# Shaping a nanobody against a bacterial 5'-nucleotidase

Our starting design is a nanobody of 125 residues that sits against helices and an adjoining loop of a bacterial 5'-nucleotidase, holding on mainly through CDR2.

Here is the target, which may be just one domain of the enzyme: MQPDLKDYLVVGISSRALFDLEKENKIYEEKGLQEYCRYQIEHENEILKPGAGFQLVKALLRINSLVSSGRKIEVIIMSRNSADTSLRIFNSIEHYGLDITL

And here is the starting nanobody: QVQLVESGGGSVQAGGSLRLSCAASGQTDNISVMGWFRQAPGKEREGVAALNTVLGIAYYADSVKGRFTVSLDNAKNTVYLQMNSLKPEDTALYYCAAQERGYRDAYNPSNYKYWGQGTQVTVSA

A model of the two together, with the target as the first chain:
Amino acid sequence: MQPDLKDYLVVGISSRALFDLEKENKIYEEKGLQEYCRYQIEHENEILKPGAGFQLVKALLRINSLVSSGRKIEVIIMSRNSADTSLRIFNSIEHYGLDITL
Amino acid sequence: QVQLVESGGGSVQAGGSLRLSCAASGQTDNISVMGWFRQAPGKEREGVAALNTVLGIAYYADSVKGRFTVSLDNAKNTVYLQMNSLKPEDTALYYCAAQERGYRDAYNPSNYKYWGQGTQVTVSA
Repeated sequence: MQPDLKDYLVVGISSRALFDLEKENKIYEEKGLQEYCRYQIEHENEILKPGAGFQLVKALLRINSLVSSGRKIEVIIMSRNSADTSLRIFNSIEHYGLDITL
Repeated sequence: QVQLVESGGGSVQAGGSLRLSCAASGQTDNISVMGWFRQAPGKEREGVAALNTVLGIAYYADSVKGRFTVSLDNAKNTVYLQMNSLKPEDTALYYCAAQERGYRDAYNPSNYKYWGQGTQVTVSA
């Protein structure tokens, strides 16, 4: 059974907004996707620091904690490439215990 | 492996207070959510409260909001459940539980890998 659309608010966020990826984005822009991916694999266990949108996501997830019924905010990562779903991003989401759909 | 040890259960008159403790030990690095569940005789186990120990976000079942408070002592790796204004319907076996890696629905016991042995709370009229 699928939930009624009125029971959800869906908020999309990019990994670059969720986490501070300024350095990594420079690698992508200057050296391309292959070098970015290599960098992220090499640093996969280094937890990313909060980005500009992190506090908004935290506030949205706190709203979810106040609701015990089937109504809640669903936060998703808005991405169409594997660069936004790297293992490092996944590990960082798990570290913070973020209730986010990848 | 993670071990969870509850303490602080007991008997109290209605209106009284108890504080449950859950000490976590072992490989706790990957634990970011700890929860409290309870099971009364003849009933299904239900979520009572939970804490995202990294973000500090607390979750409470409607039946306990305003009466129960969950908190963390990082130095002791211990989560507490302060239970105030206790009612006879709070009588149950209380379990501490922890989710392995990441976050899933805090009230669903299927999302918790590690469980304590339980501590009995009895509230008399």

Every structure and outcome we discuss comes from computation, not from experiment. Residues are numbered sequentially along each chain, without an antibody numbering scheme.

In CDR2, N52 hydrogen-bonds to the backbone of target Y96 and G97. Binder V54 rests on target Y96, L55 on target F54 and Y96, and I57 on target L61 and R62. Target S65 meets both the binder's A58 backbone and its Y59. In CDR3, R101 lies against target E94, and Y103 against target G97 and D99. Framework residues D62 and K65 add hydrogen bonds to target S68 and the L66 backbone, respectively.

Each design is made from, and compared with, the best one so far, which we call the parent sequence.

1. We begin with S32W/R101L/Y107V, and computed binding goes down sharply. In the parent sequence, S32 grazes target E94, H95 and G97, R101 rests on E94, and Y107 brushes target S65. The new design cannot be placed reliably. Tryptophan may be too large for position 32, but we cannot separate the three replacements.

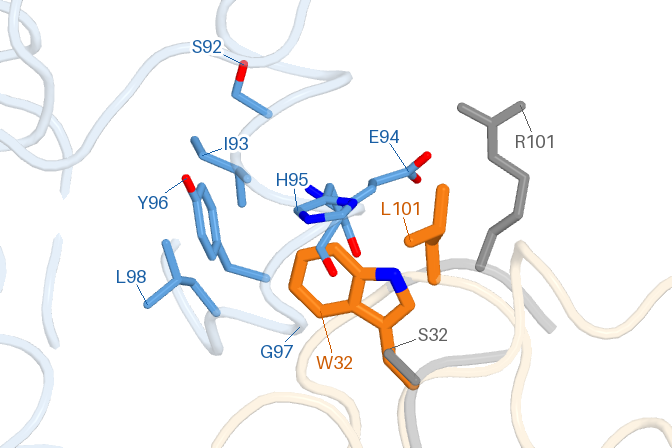
S32W and R101L are laid onto the earlier pose near target E94, H95 and G97, with old side chains gray, new ones orange and target residues blue. The close-ups each come from a single predicted structure, whose polar contacts are dashed; some don't hold up in repeat predictions, and the text doesn't count them.

2. With S32L/L55I/Y103S, predicted affinity decreases. L32 settles on target G97, while I55 keeps target Y96 and trades target F54 for packing and a backbone hydrogen bond with target K58. S103 loses the ring's hold on target G97 and D99, and the framework bond to target S68 also goes. The gains apparently fail to cover the losses.

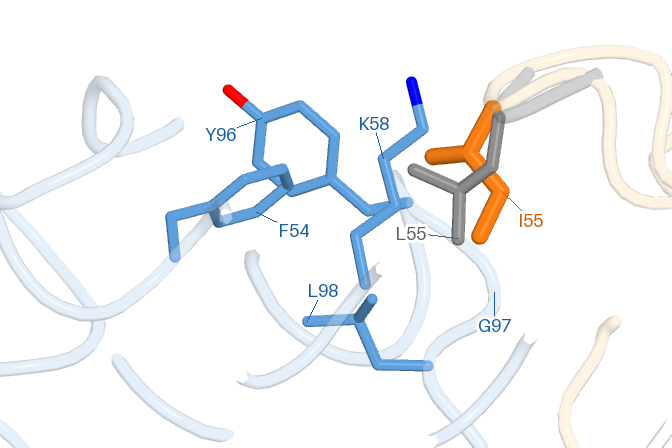
L55I is shown with target F54, K58 and Y96.

3. V54R/L55Y/I57L is predicted to diminish binding greatly. These CDR2 positions had covered target Y96, F54, L61 and R62 with aliphatic side chains, and now no dependable arrangement emerges. Larger or differently branched groups may fit that surface poorly.

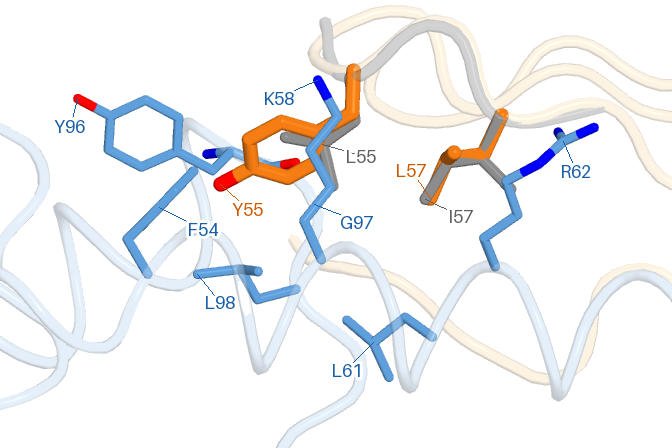
L55Y and I57L are laid onto the earlier pose beside target F54, L61, R62 and Y96.

4. The single replacement R101G is far inferior by the score. It removes the side chain lying against target E94, and the nanobody's placement becomes uncertain. Lost packing could contribute, but glycine also frees the backbone, so CDR3 may hold its shape less well.

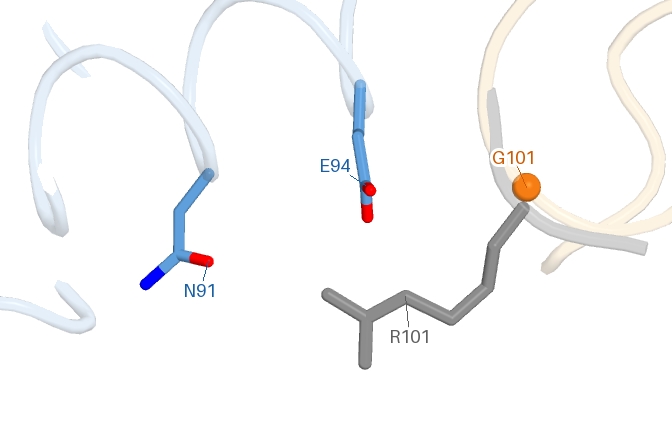
R101G is shown with target N91 and E94.

5. For Y103F, computed binding stays about level. Phenylalanine covers target G97 and D99 as tyrosine does, suggesting that the hydroxyl adds little. The starting design remains our parent sequence.

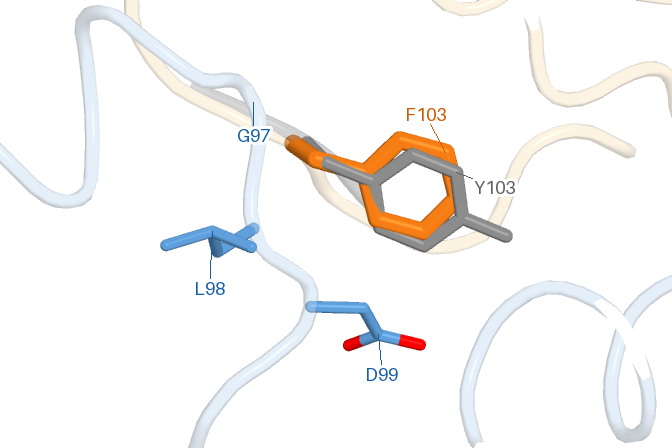
Y103F appears beside target G97, L98 and D99.

6. With V54K/Y103F/A106P, predicted affinity increases. K54 reaches target H95 as well as Y96, plausibly using lysine's long hydrocarbon stem, although binder L55 gives up Y96. F103 keeps the ring's contacts. P106, like the alanine before it, has no lasting contact but might stiffen CDR3. Since Y103F alone is neutral, the other two replacements are likelier contributors. All three enter the parent sequence.

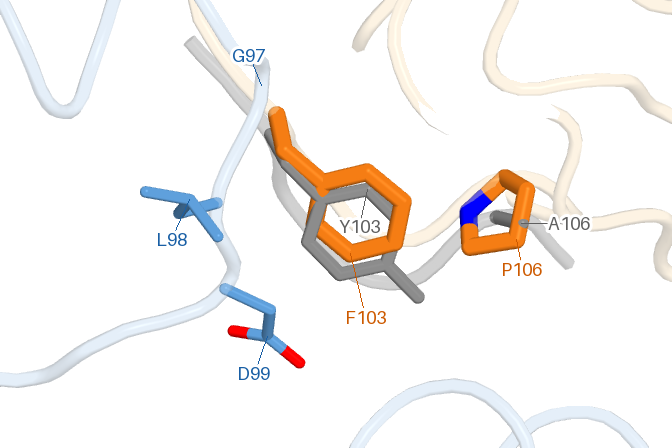
Y103F and A106P are shown with target G97, L98 and D99.

7. G56D/R101Y/G102L sends computed binding steeply down. In the current parent sequence, G56 skims target R62, R101 has a hydrogen bond to target N91 and a salt bridge to E94, and G102 bonds to E94 backbone to backbone. The design has no trustworthy placement. Glycines allow close approaches and unusual backbone angles, so replacing either could distort a loop.

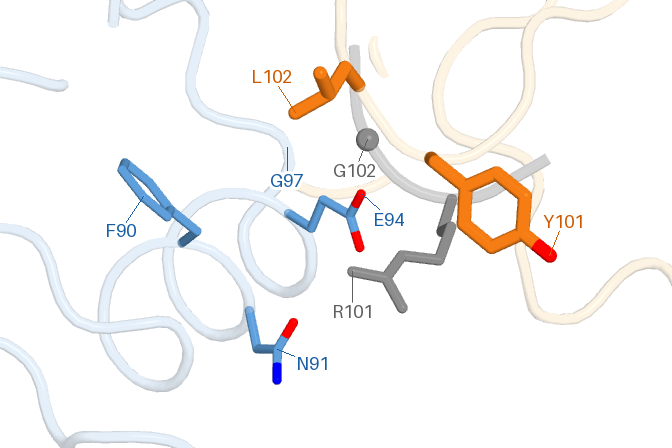
R101Y and G102L appear near target F90, N91 and E94.

8. At the same positions, G56L/R101V/G102L is much inferior by the score. Again we get no reliable complex in which to follow the contacts with target R62, N91 and E94. Both designs share G102L, which makes it a suspect, but both also replace G56 and R101.

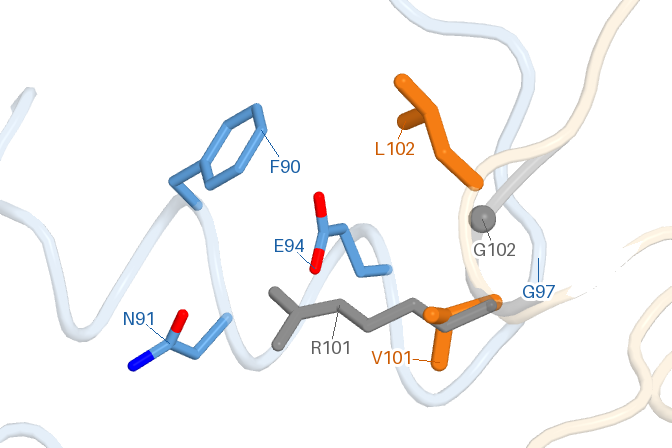
G102L and R101V are drawn with target N91, E94 and G97.

9. Next comes K54V/I57R/F103N, and predicted affinity decreases greatly. No clear binding arrangement remains. Position 54 merely returns to its starting valine. Arginine at 57, however, brings positive charge toward target L61 and R62, and asparagine removes the ring over target G97 and D99. Either could be costly.

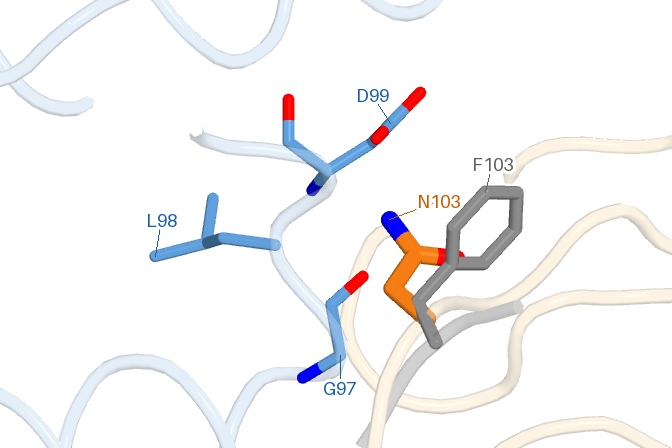
F103N is laid onto the earlier pose beside target G97, L98 and D99.

10. S32A is predicted to boost binding. This CDR1 residue still touches target E94, H95 and G97 only lightly, now brushing Y96 too, and the binder's G56 backbone gains a hydrogen bond to target R62. Dropping the hydroxyl may let the nanobody seat more closely. We carry A32 forward.

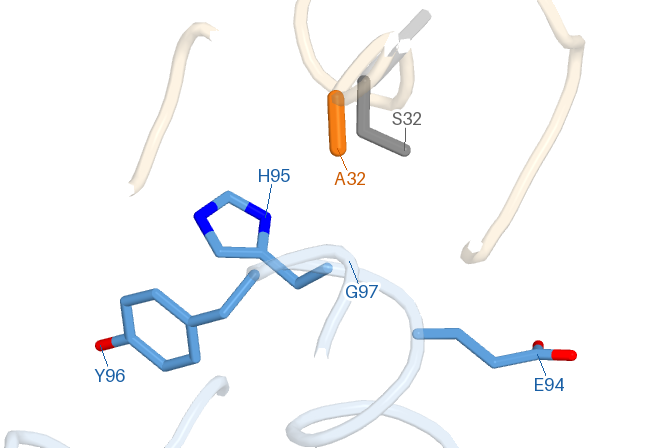
S32A is shown with target E94, H95, Y96 and G97.

11. With A58P/R101P/Y107L, computed binding goes up. P58 preserves the backbone hydrogen bond to target S65. P101 surrenders the bond to target N91 and the salt bridge to E94, keeping just a light touch on E94, and L107 loses a faint contact with target S68. Meanwhile, binder N30 gains a hydrogen bond to target H95. So the salt bridge is dispensable here. The prolines may hold the loops in a suitable shape, though no replacement is tested alone. This design becomes the parent sequence.

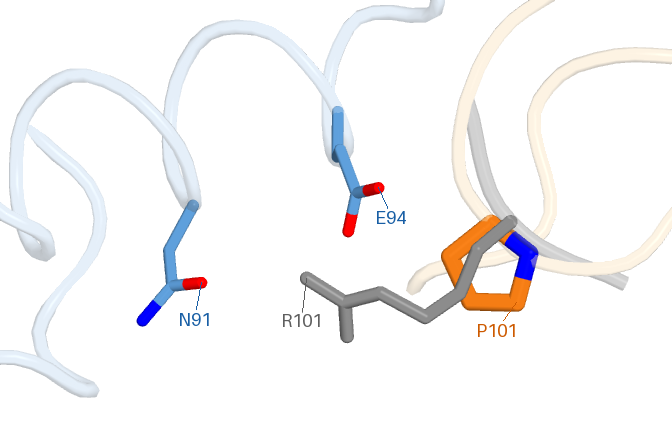
R101P appears beside target N91 and E94.

12. I57E is predicted to diminish binding severely. Isoleucine lies against target L61 and R62, whereas the glutamate design cannot be positioned with any certainty. You might expect an acid to pair with that arginine, but the result suggests that nonpolar packing matters more here.

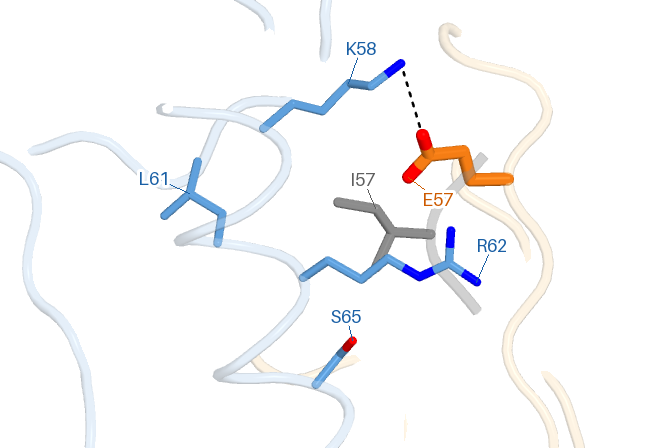
I57E is shown with target K58, L61, R62 and S65.

13. D29Y/L55Y/Y59D comes out far inferior by the score. Beforehand, D29 grazes target H95, L55 sits on target F54 and L98, and Y59 rests on target S65. Afterward, the interface is unresolved. Tyrosine at 55 may crowd its site, as it might in design 3, although losing the Y59 ring is another candidate.

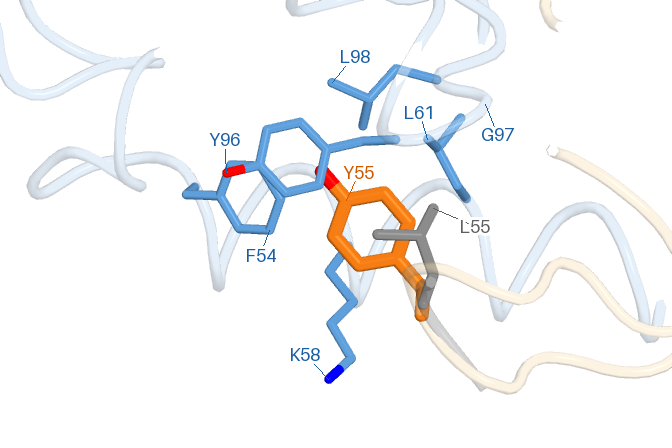
L55Y is laid onto the earlier pose near target F54, Y96 and L98.

14. For N52L/L55F/F103I, computed binding goes down a long way, and no convincing complex forms. Leucine cannot reproduce the N52 side chain's hydrogen bonding to the backbone of target Y96 and G97. The design also enlarges residue 55 and removes the flat ring at 103, so we cannot assign the loss to one replacement.

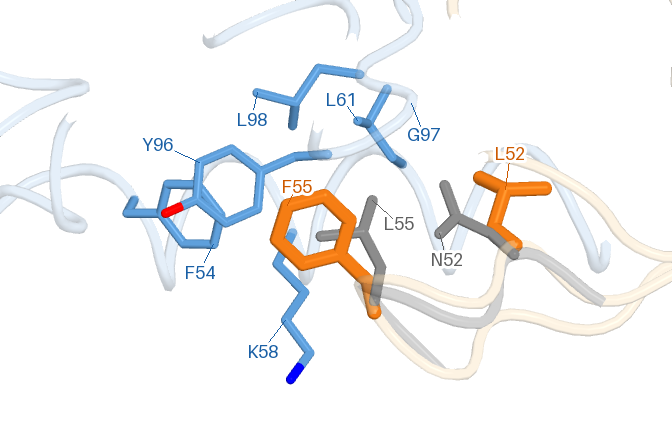
L55F and N52L are laid onto the earlier pose by target F54, Y96, G97 and L98.

15. With A32L alone, predicted affinity decreases sharply. Leucine turns light touches on target Y96 and G97 into firm packing, while binder L55 gains target Y96 and P58 gains target R62. Yet the bond from N30 to target H95 disappears. The extra bulk may shift CDR1 out of place, so more contact need not mean a better fit.

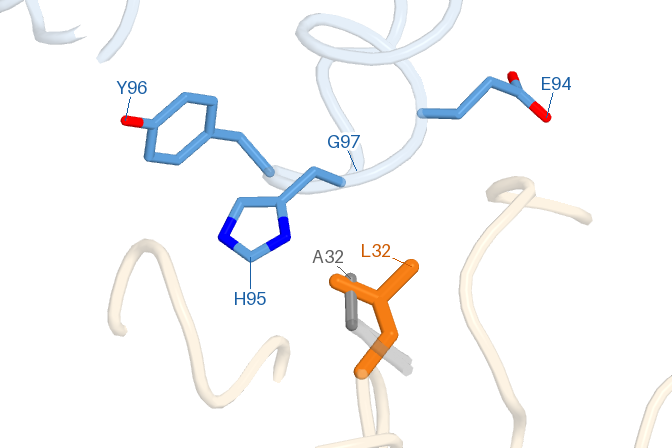
A32L appears with target E94, H95, Y96 and G97.

16. P101K is predicted to diminish binding greatly. Lysine, like proline, only skims target E94, so the local contact explains little. Elsewhere, binder R104 gains a salt bridge to target E74 and packing on D99, and L55 meets target K58. But F103 leaves target G97 and D99, and N30 loses target H95. Removing proline may let CDR3 rearrange at their expense.

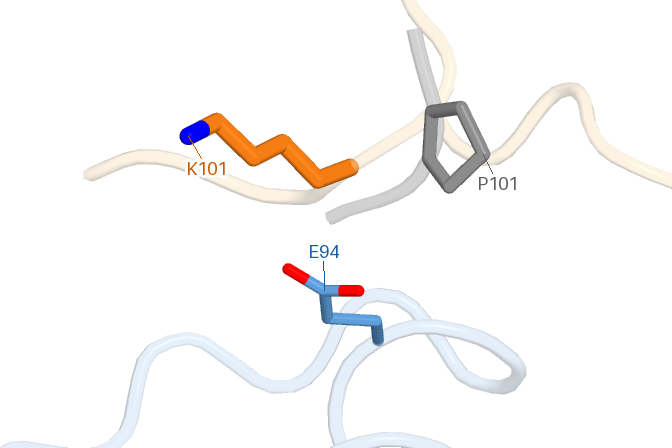
P101K is shown beside target E94.

The best overall is design 11, which carries S32A/V54K/A58P/R101P/Y103F/A106P/Y107L. It is far superior to the start by the score, and its interface is predicted with confidence.

Here is its sequence: QVQLVESGGGSVQAGGSLRLSCAASGQTDNIAVMGWFRQAPGKEREGVAALNTKLGIPYYADSVKGRFTVSLDNAKNTVYLQMNSLKPEDTALYYCAAQEPGFRDPLNPSNYKYWGQGTQVTVSA

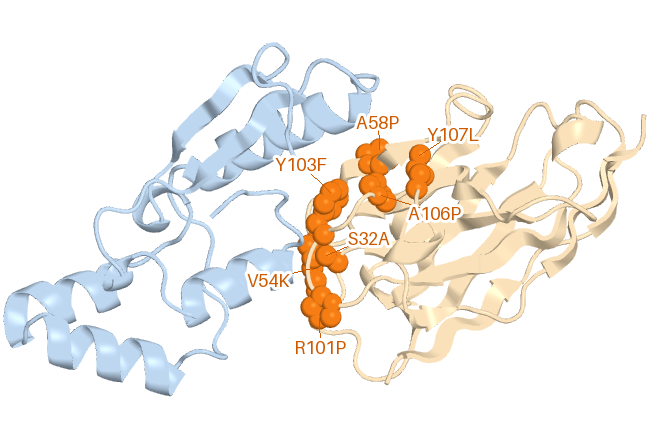
The whole final complex shows the target in pale blue and the binder in pale orange, with side chains that differ from the start as orange spheres.

So what does this target want? The predictions favor an interface carried by CDR2. That means asparagine at 52 to bond with the backbone of target Y96 and G97, leucine at 55 against target F54 and L98, and isoleucine at 57 against target L61 and R62. Around them, K54 lies along target H95 and Y96, the G56 and P58 backbones bond to target R62 and S65, and Y59 covers that serine.

In the other loops, the predictions favor a small alanine at 32, N30 within reach of target H95, G102 against the target's E94 backbone, and an aromatic ring at 103 over target G97 and D99. Proline suits position 101 in this setting. The clearest things to avoid are bulk at 32, glutamate at 57, and glycine or lysine at 101. Rings at 55, side chains at 56 and 102, and loss of the ring at 103 also look unfavorable, though that evidence comes only from combined replacements.